# Mutating a minibinder against an Alkalihalobacillus SLAP domain-containing protein

The binder covers a surface of the Alkalihalobacillus SLAP domain-containing protein where helices, strands and loops meet, mixing charged side chains with nonpolar patches.

Target sequence: MTLKFEEKWERTISEKDRMLFYEIYKQYPIKLHTVAFAPVRVAINHRGSLLATVLVLNGHDCEWKLNDTILHYCERGELVAVHSFSHSSLVVPPRCAMPWTFIYNSNTFQKEPELKHWEIKFL

Starting binder, 66 residues: NEEEIIEAIAEKVKKLSKGEVTEEELFEYVSKNYGFDRELFKHLMKFYREFGMLGTHMFLMDLFLN

Co-folded model of the target and the binder:
Amino acid sequence: MTLKFEEKWERTISEKDRMLFYEIYKQYPIKLHTVAFAPVRVAINHRGSLLATVLVLNGHDCEWKLNDTILHYCERGELVAVHSFSHSSLVVPPRCAMPWTFIYNSNTFQKEPELKHWEIKFL
Amino acid sequence: NEEEIIEAIAEKVKKLSKGEVTEEELFEYVSKNYGFDRELFKHLMKFYREFGMLGTHMFLMDLFLN
Repeated sequence: MTLKFEEKWERTISEKDRMLFYEIYKQYPIKLHTVAFAPVRVAINHRGSLLATVLVLNGHDCEWKLNDTILHYCERGELVAVHSFSHSSLVVPPRCAMPWTFIYNSNTFQKEPELKHWEIKFL
Repeated sequence: NEEEIIEAIAEKVKKLSKGEVTEEELFEYVSKNYGFDRELFKHLMKFYREFGMLGTHMFLMDLFLN
């Protein structure tokens, strides 16, 4: 399994951020034949939207695409926000990990985010 | 396309981080080419100053891909 960046991100990622991604990638358990999300960074923007950057870990032998995919943002095992995502730009090659930022608008919040002990997962 | 816009802006922000462009030159670039006003630019710069290039990418993805 390989940590991969799209070419345009390769030129603009800082060395500090590259090392951060690599350290998270090394520490996150890889499960074959599943998709998982390693937490990297979360923030609230000026509109109150939650921006959550993860490494998308594709343990499948085929591409994984973000299409009509319901993802939960949870804190301490409790649901905070849920949204269905589709984006043609996210295509994760077989057995690759790639960074991606999932955005939850404030109208999807079921409780106020604390931005601690968070994860993104299916259902 | 939106990914090319994000890359172009992020490349300019990276030049700012190296001292190769000034903050005002960056504003002029994004204002002229992508219609940023001063308020939107302040929010971009807040993410850049707090989270570096990762924050820059996070902000731009929200702006152009959300």

Binder helix 1 lies along target Lys8, Arg11 and Thr12, helix 3 covers target Ala43 and His46, and helix 4 reaches target Trp9, Leu51 and Ile103. All structures and outcomes here are model predictions, not experimental results. Each trial is compared with the reference, the best design so far.

## Trial 1: Phe51 to Tyr

Per the model, Phe51 to Tyr probably does not alter affinity for the target. Either ring at this helix 3 position rests against target Arg41 and Ala43, and the added hydroxyl finds no new partner. The reference keeps Phe51.

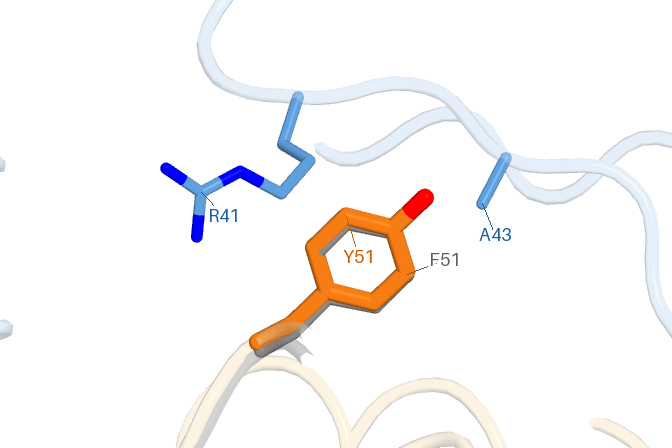
Phe51 to Tyr beside target Arg41 and Ala43, with the old side chain gray, the new one orange and target residues blue. Dashes in these pictures mark polar contacts in a single prediction; the text counts only contacts that most of the models share.

## Trial 2: Met53 to Gln and Met58 to His

The predicted verdict on Met53 to Gln with Met58 to His is a severely impaired binder. In the reference's helix 4, Met53 touches target Thr12 and Ser14, while Met58 meets target Arg41, Val42 and Leu51. The variant cannot be placed reliably on the target. Lost nonpolar packing is a plausible cause, but this trial cannot separate the mutations. Both are dropped.

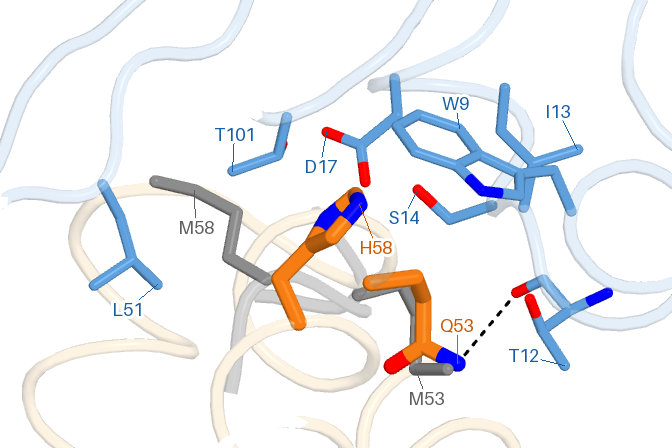
Met53 to Gln and Met58 to His, with target Thr12, Ser14, Leu51 and Thr101.

## Trial 3: Asp62 to Tyr

When Asp62 to Tyr is introduced into the reference, predicted binding holds steady. Asp62, in helix 4, hydrogen-bonds to target Asn45 and forms a salt bridge with target Arg47. Tyrosine loses both bonds but lies against those residues and target Ser49, keeping contact with target Leu51 and Ile103. Broader packing may offset the polar losses. Asp62 stays.

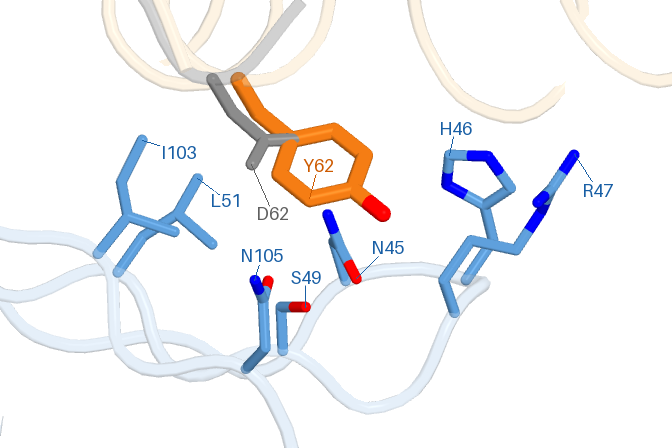
Asp62 to Tyr among target Asn45, Arg47, Ser49, Leu51 and Ile103.

## Trial 4: Glu3 to Asp

Swap Glu3 to Asp and the binder ends up stronger in the prediction. This helix 1 residue trades a hydrogen bond with target Ser89 for packing and a salt bridge with target Lys8, which binder Ile6 now also touches. The shorter side chain seems to place its negative charge better for the lysine. Asp3 enters the reference.

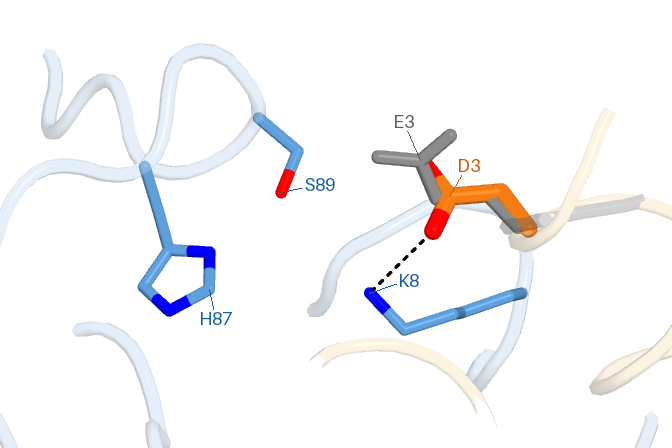
Glu3 to Asp near target Lys8, His87 and Ser89.

## Trial 5: Asp3 to Ala

Asp3 to Ala renders the binder less potent at binding the target, as modelled. Alanine cannot form the salt bridge and only grazes target Lys8, and binder Ile6 loses its contact there too. This supports a useful role for the charge pair. Asp3 stays.

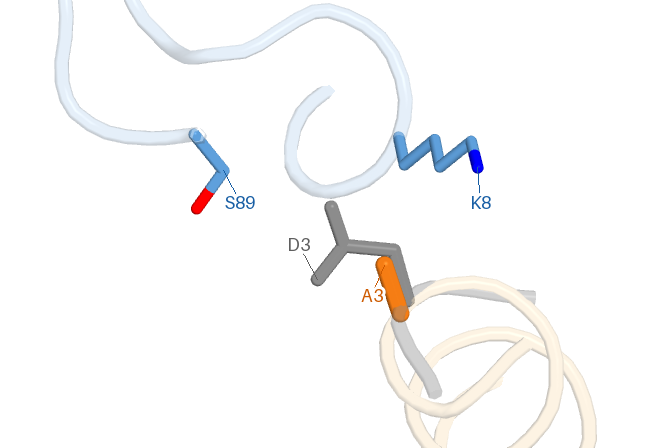
Asp3 to Ala near target Lys8 and Ser89.

## Trial 6: Phe51 to Trp

Phe51 to Trp is flagged for a large predicted affinity loss. Tryptophan keeps target Arg41 but loses target Ala43, and binder Phe47 comes off target Leu51. New contacts elsewhere, including binder Leu40 with target His46, do not compensate. Since tyrosine is tolerated, the double ring is probably too bulky here. Phe51 stays.

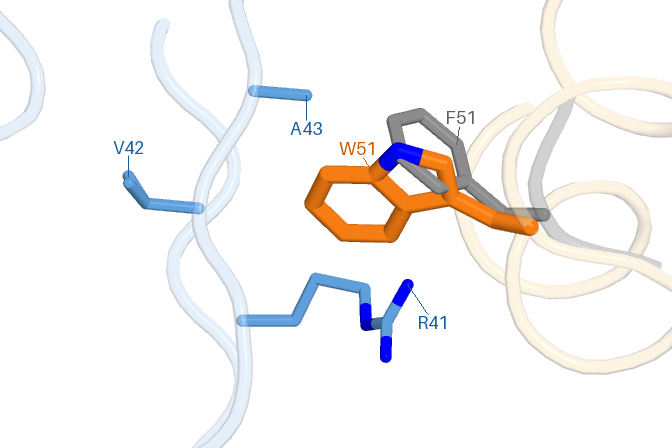
Phe51 to Trp beside target Arg41, Val42 and Ala43.

## Trial 7: Phe47 to Leu and Asn66 to His

Per the model, Phe47 to Leu with Asn66 to His probably leaves affinity unchanged. Phe47, in helix 3, covers target Ala43, Asn45 and Leu51, a patch that leucine only skims. At the binder's tail, histidine loses the hydrogen bond to target Asn105 and most contact with target Ile103. Other contacts shift both ways and do not clearly explain the tolerance. Neither mutation is kept.

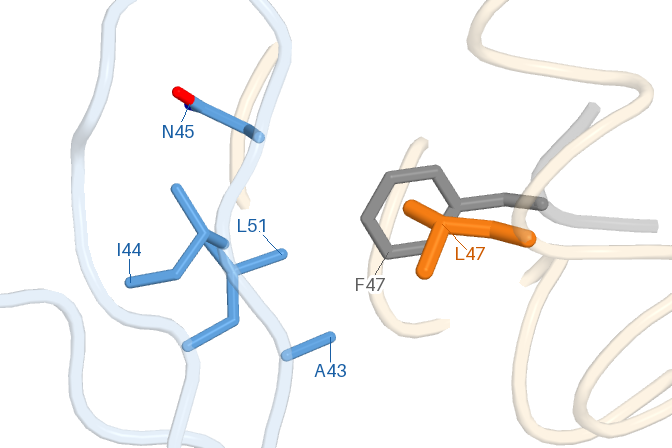
Phe47 to Leu with target Ala43, Ile44, Asn45 and Leu51.

## Trial 8: His57 to Ile

For His57 to Ile, the computed verdict is an improved binder. His57, in helix 4, leans on target Trp9 and hydrogen-bonds to target Thr12. Isoleucine gives up that bond and fits against target Lys8, Trp9 and Thr12. A nonpolar side chain apparently suits the tryptophan and its neighbors' carbon atoms better. Ile57 joins the reference.

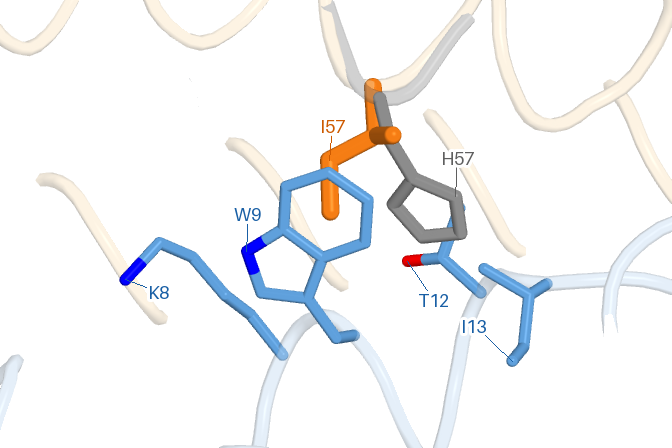
His57 to Ile with target Lys8, Trp9, Thr12 and Ile13.

## Trial 9: Met53 to Gln

When Met53 to Gln is introduced alone, modelled binding stays level. Glutamine keeps methionine's contacts with target Ile13 and Ser14 and hydrogen-bonds to the backbone of target Thr12, while binder Lys14 loses its bond there. This points to Met58 to His as the likelier problem in trial 2, although the reference has since changed. Met53 stays.

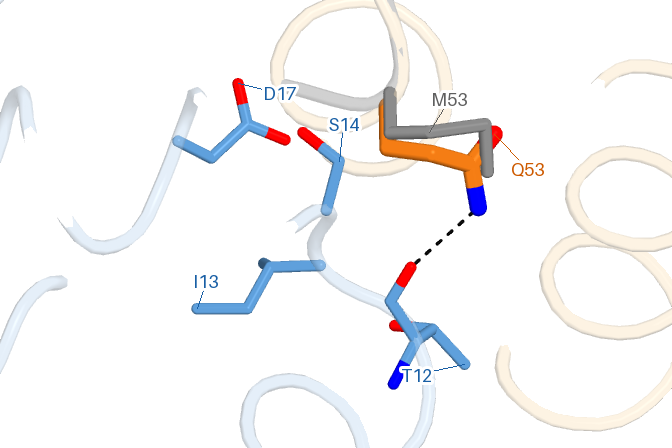
Met53 to Gln beside target Thr12, Ile13, Ser14 and Asp17.

## Trial 10: Leu54 to Glu

Swap Leu54 to Glu and the predicted result is a weaker binder. Leu54, in helix 4, contacts target Trp9 and Arg41, and its backbone hydrogen-bonds to target Asp17. Glutamate keeps that bond and gains a salt bridge with the arginine, but leaves the tryptophan and brings negative charge close to the aspartate. Repulsion and lost nonpolar contact may outweigh the new bridge. Leu54 stays.

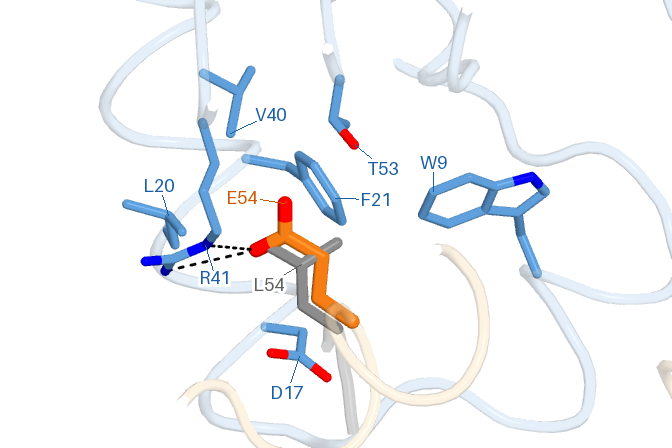
Leu54 to Glu among target Trp9, Asp17, Phe21 and Arg41.

## Trial 11: Ile57 to Leu

Ile57 to Leu renders the binder neither more nor less potent in predicted binding. Leucine retains target Trp9 and Thr12 while losing target Lys8, suggesting that nonpolar character matters more here than exact branching. Ile57 stays.

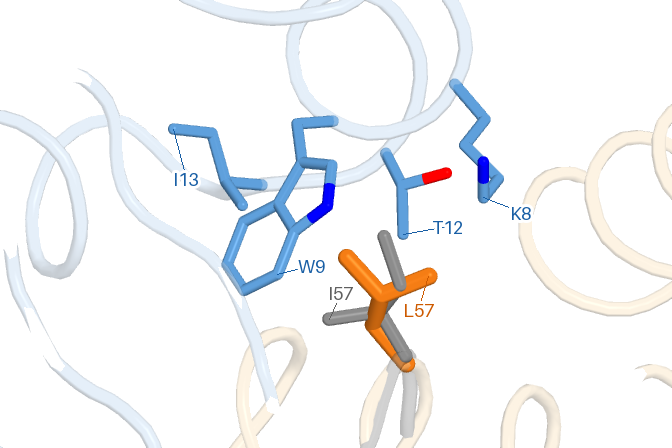
Ile57 to Leu with target Lys8, Trp9, Thr12 and Ile13.

## Trial 12: Met58 to Tyr

Met58 to Tyr draws a flag for a large loss of computed affinity. Methionine nestles against target Arg41 and Leu51, whereas the variant has no dependable bound structure to inspect. Together with trial 2, this suggests a space that accepts a flexible nonpolar chain more readily than a rigid ring with polar atoms. Met58 stays.

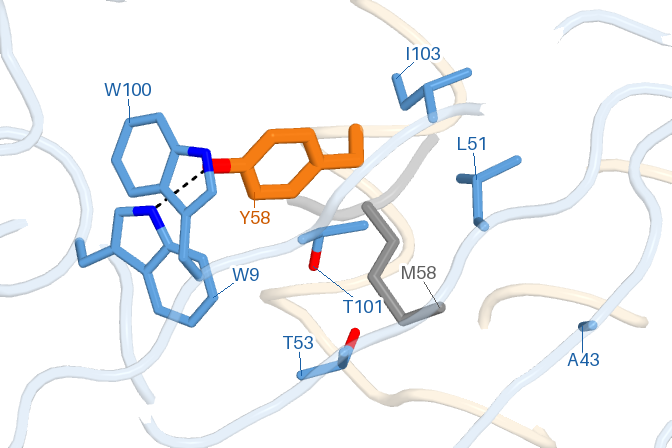
Met58 to Tyr with target Trp9, Ala43, Leu51 and Thr101.

## Trial 13: Glu11 to Leu and Val30 to Leu

Per the model, Glu11 to Leu with Val30 to Leu probably boosts affinity. In helix 1, position 11 exchanges a salt bridge with target Arg11 for packing against target Arg11 and Thr12. Position 30, in helix 2, has no lasting target contact before or after. The new packing could explain the gain, but so could an effect of Leu30 within the binder. Both enter the reference.

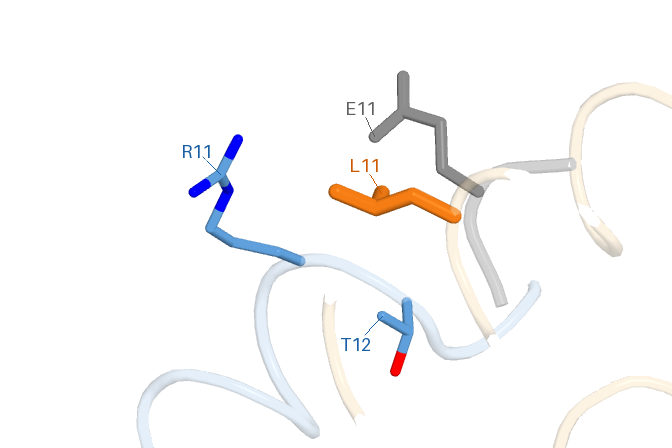
Glu11 to Leu beside target Arg11 and Thr12.

## Trial 14: Met61 to Ser

The predicted verdict on Met61 to Ser is an impaired binder. From helix 4, Met61 spans target Lys8, Trp9, Trp100 and Thr101. Serine merely brushes target Ile103 and is probably too short and polar to fill the space by the two tryptophans. Met61 stays.

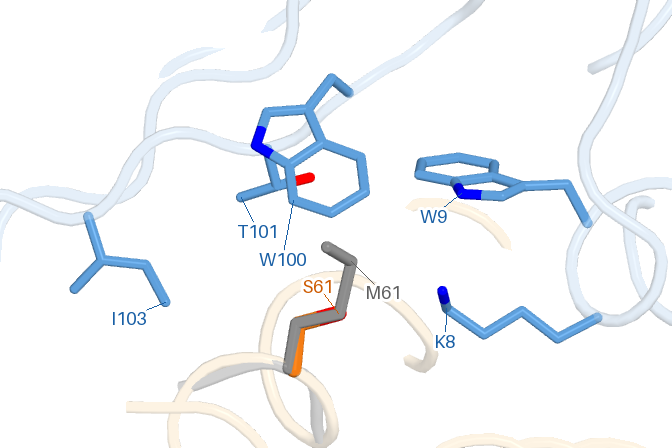
Met61 to Ser among target Lys8, Trp9, Trp100, Thr101 and Ile103.

## Trial 15: Asp3 to Phe and Glu7 to Gln

When Asp3 to Phe and Glu7 to Gln are introduced into helix 1, predicted binding declines sharply. Phenylalanine touches target Lys8, Ser89 and Trp100, but forfeits aspartate's salt bridge to the lysine and hydrogen bonds to target His87 and Ser89. Glutamine loses the salt bridge to target Arg11. These losses appear to outweigh relief from like charges at target Glu6 and Glu7, though each mutation's share is unknown. Neither is kept.

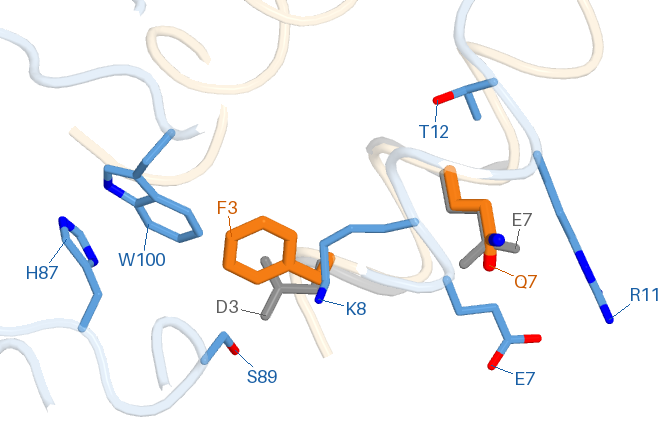
Asp3 to Phe and Glu7 to Gln with target Lys8, Arg11, His87, Ser89 and Trp100.

## Trial 16: Phe47 to Arg

Swap Phe47 to Arg and the binder is expected to end up far weaker. Arginine abandons the ring's contacts with target Ala43, Asn45 and Leu51 and scarcely reaches target Ile44. Given that leucine is tolerated in trial 7 despite sparse contact, placing a charge on this largely nonpolar patch is the likely problem. Phe47 stays.

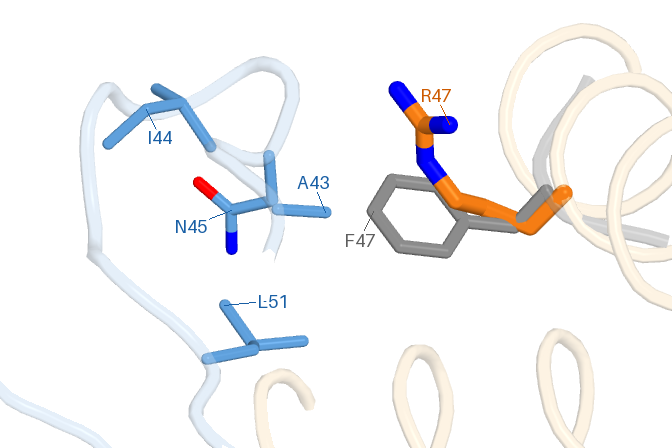
Phe47 to Arg with target Ala43, Ile44, Asn45 and Leu51.

## The final design

The best design is the reference from trial 13, carrying Glu3 to Asp, Glu11 to Leu, Val30 to Leu and His57 to Ile. It is predicted to bind far better than the start, with a confidently modelled interface.

Final sequence: NEDEIIEAIALKVKKLSKGEVTEEELFEYLSKNYGFDRELFKHLMKFYREFGMLGTIMFLMDLFLN

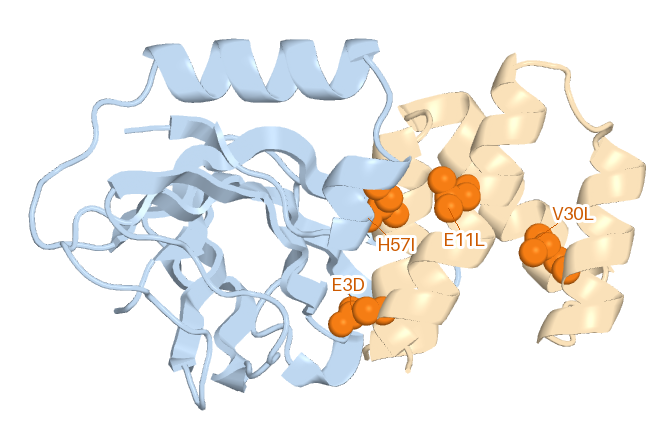
The final complex, with the target pale blue, the binder pale orange and side chains that differ from the start as orange spheres.

## What this target wants from a binder

The predictions favor a nonpolar face on binder helix 4: Leu54, isoleucine or leucine at 57, flexible Met58 and long Met61, together covering target Trp9, Leu51 and Trp100. On helix 3, they favor a nonpolar residue at 47 and a single aromatic ring at 51. On helix 1, they favor Asp3 facing target Lys8. Binder Glu7 and Leu11 near target Arg11, and Leu30 away from the interface, are supported only by paired mutations.

Binder positions 53 and 62 are more forgiving, accepting glutamine and tyrosine respectively. The predictions disfavor removing the acid at 3, as well as arginine at 47, tryptophan at 51, glutamate at 54, tyrosine and probably histidine at 58, and serine at 61.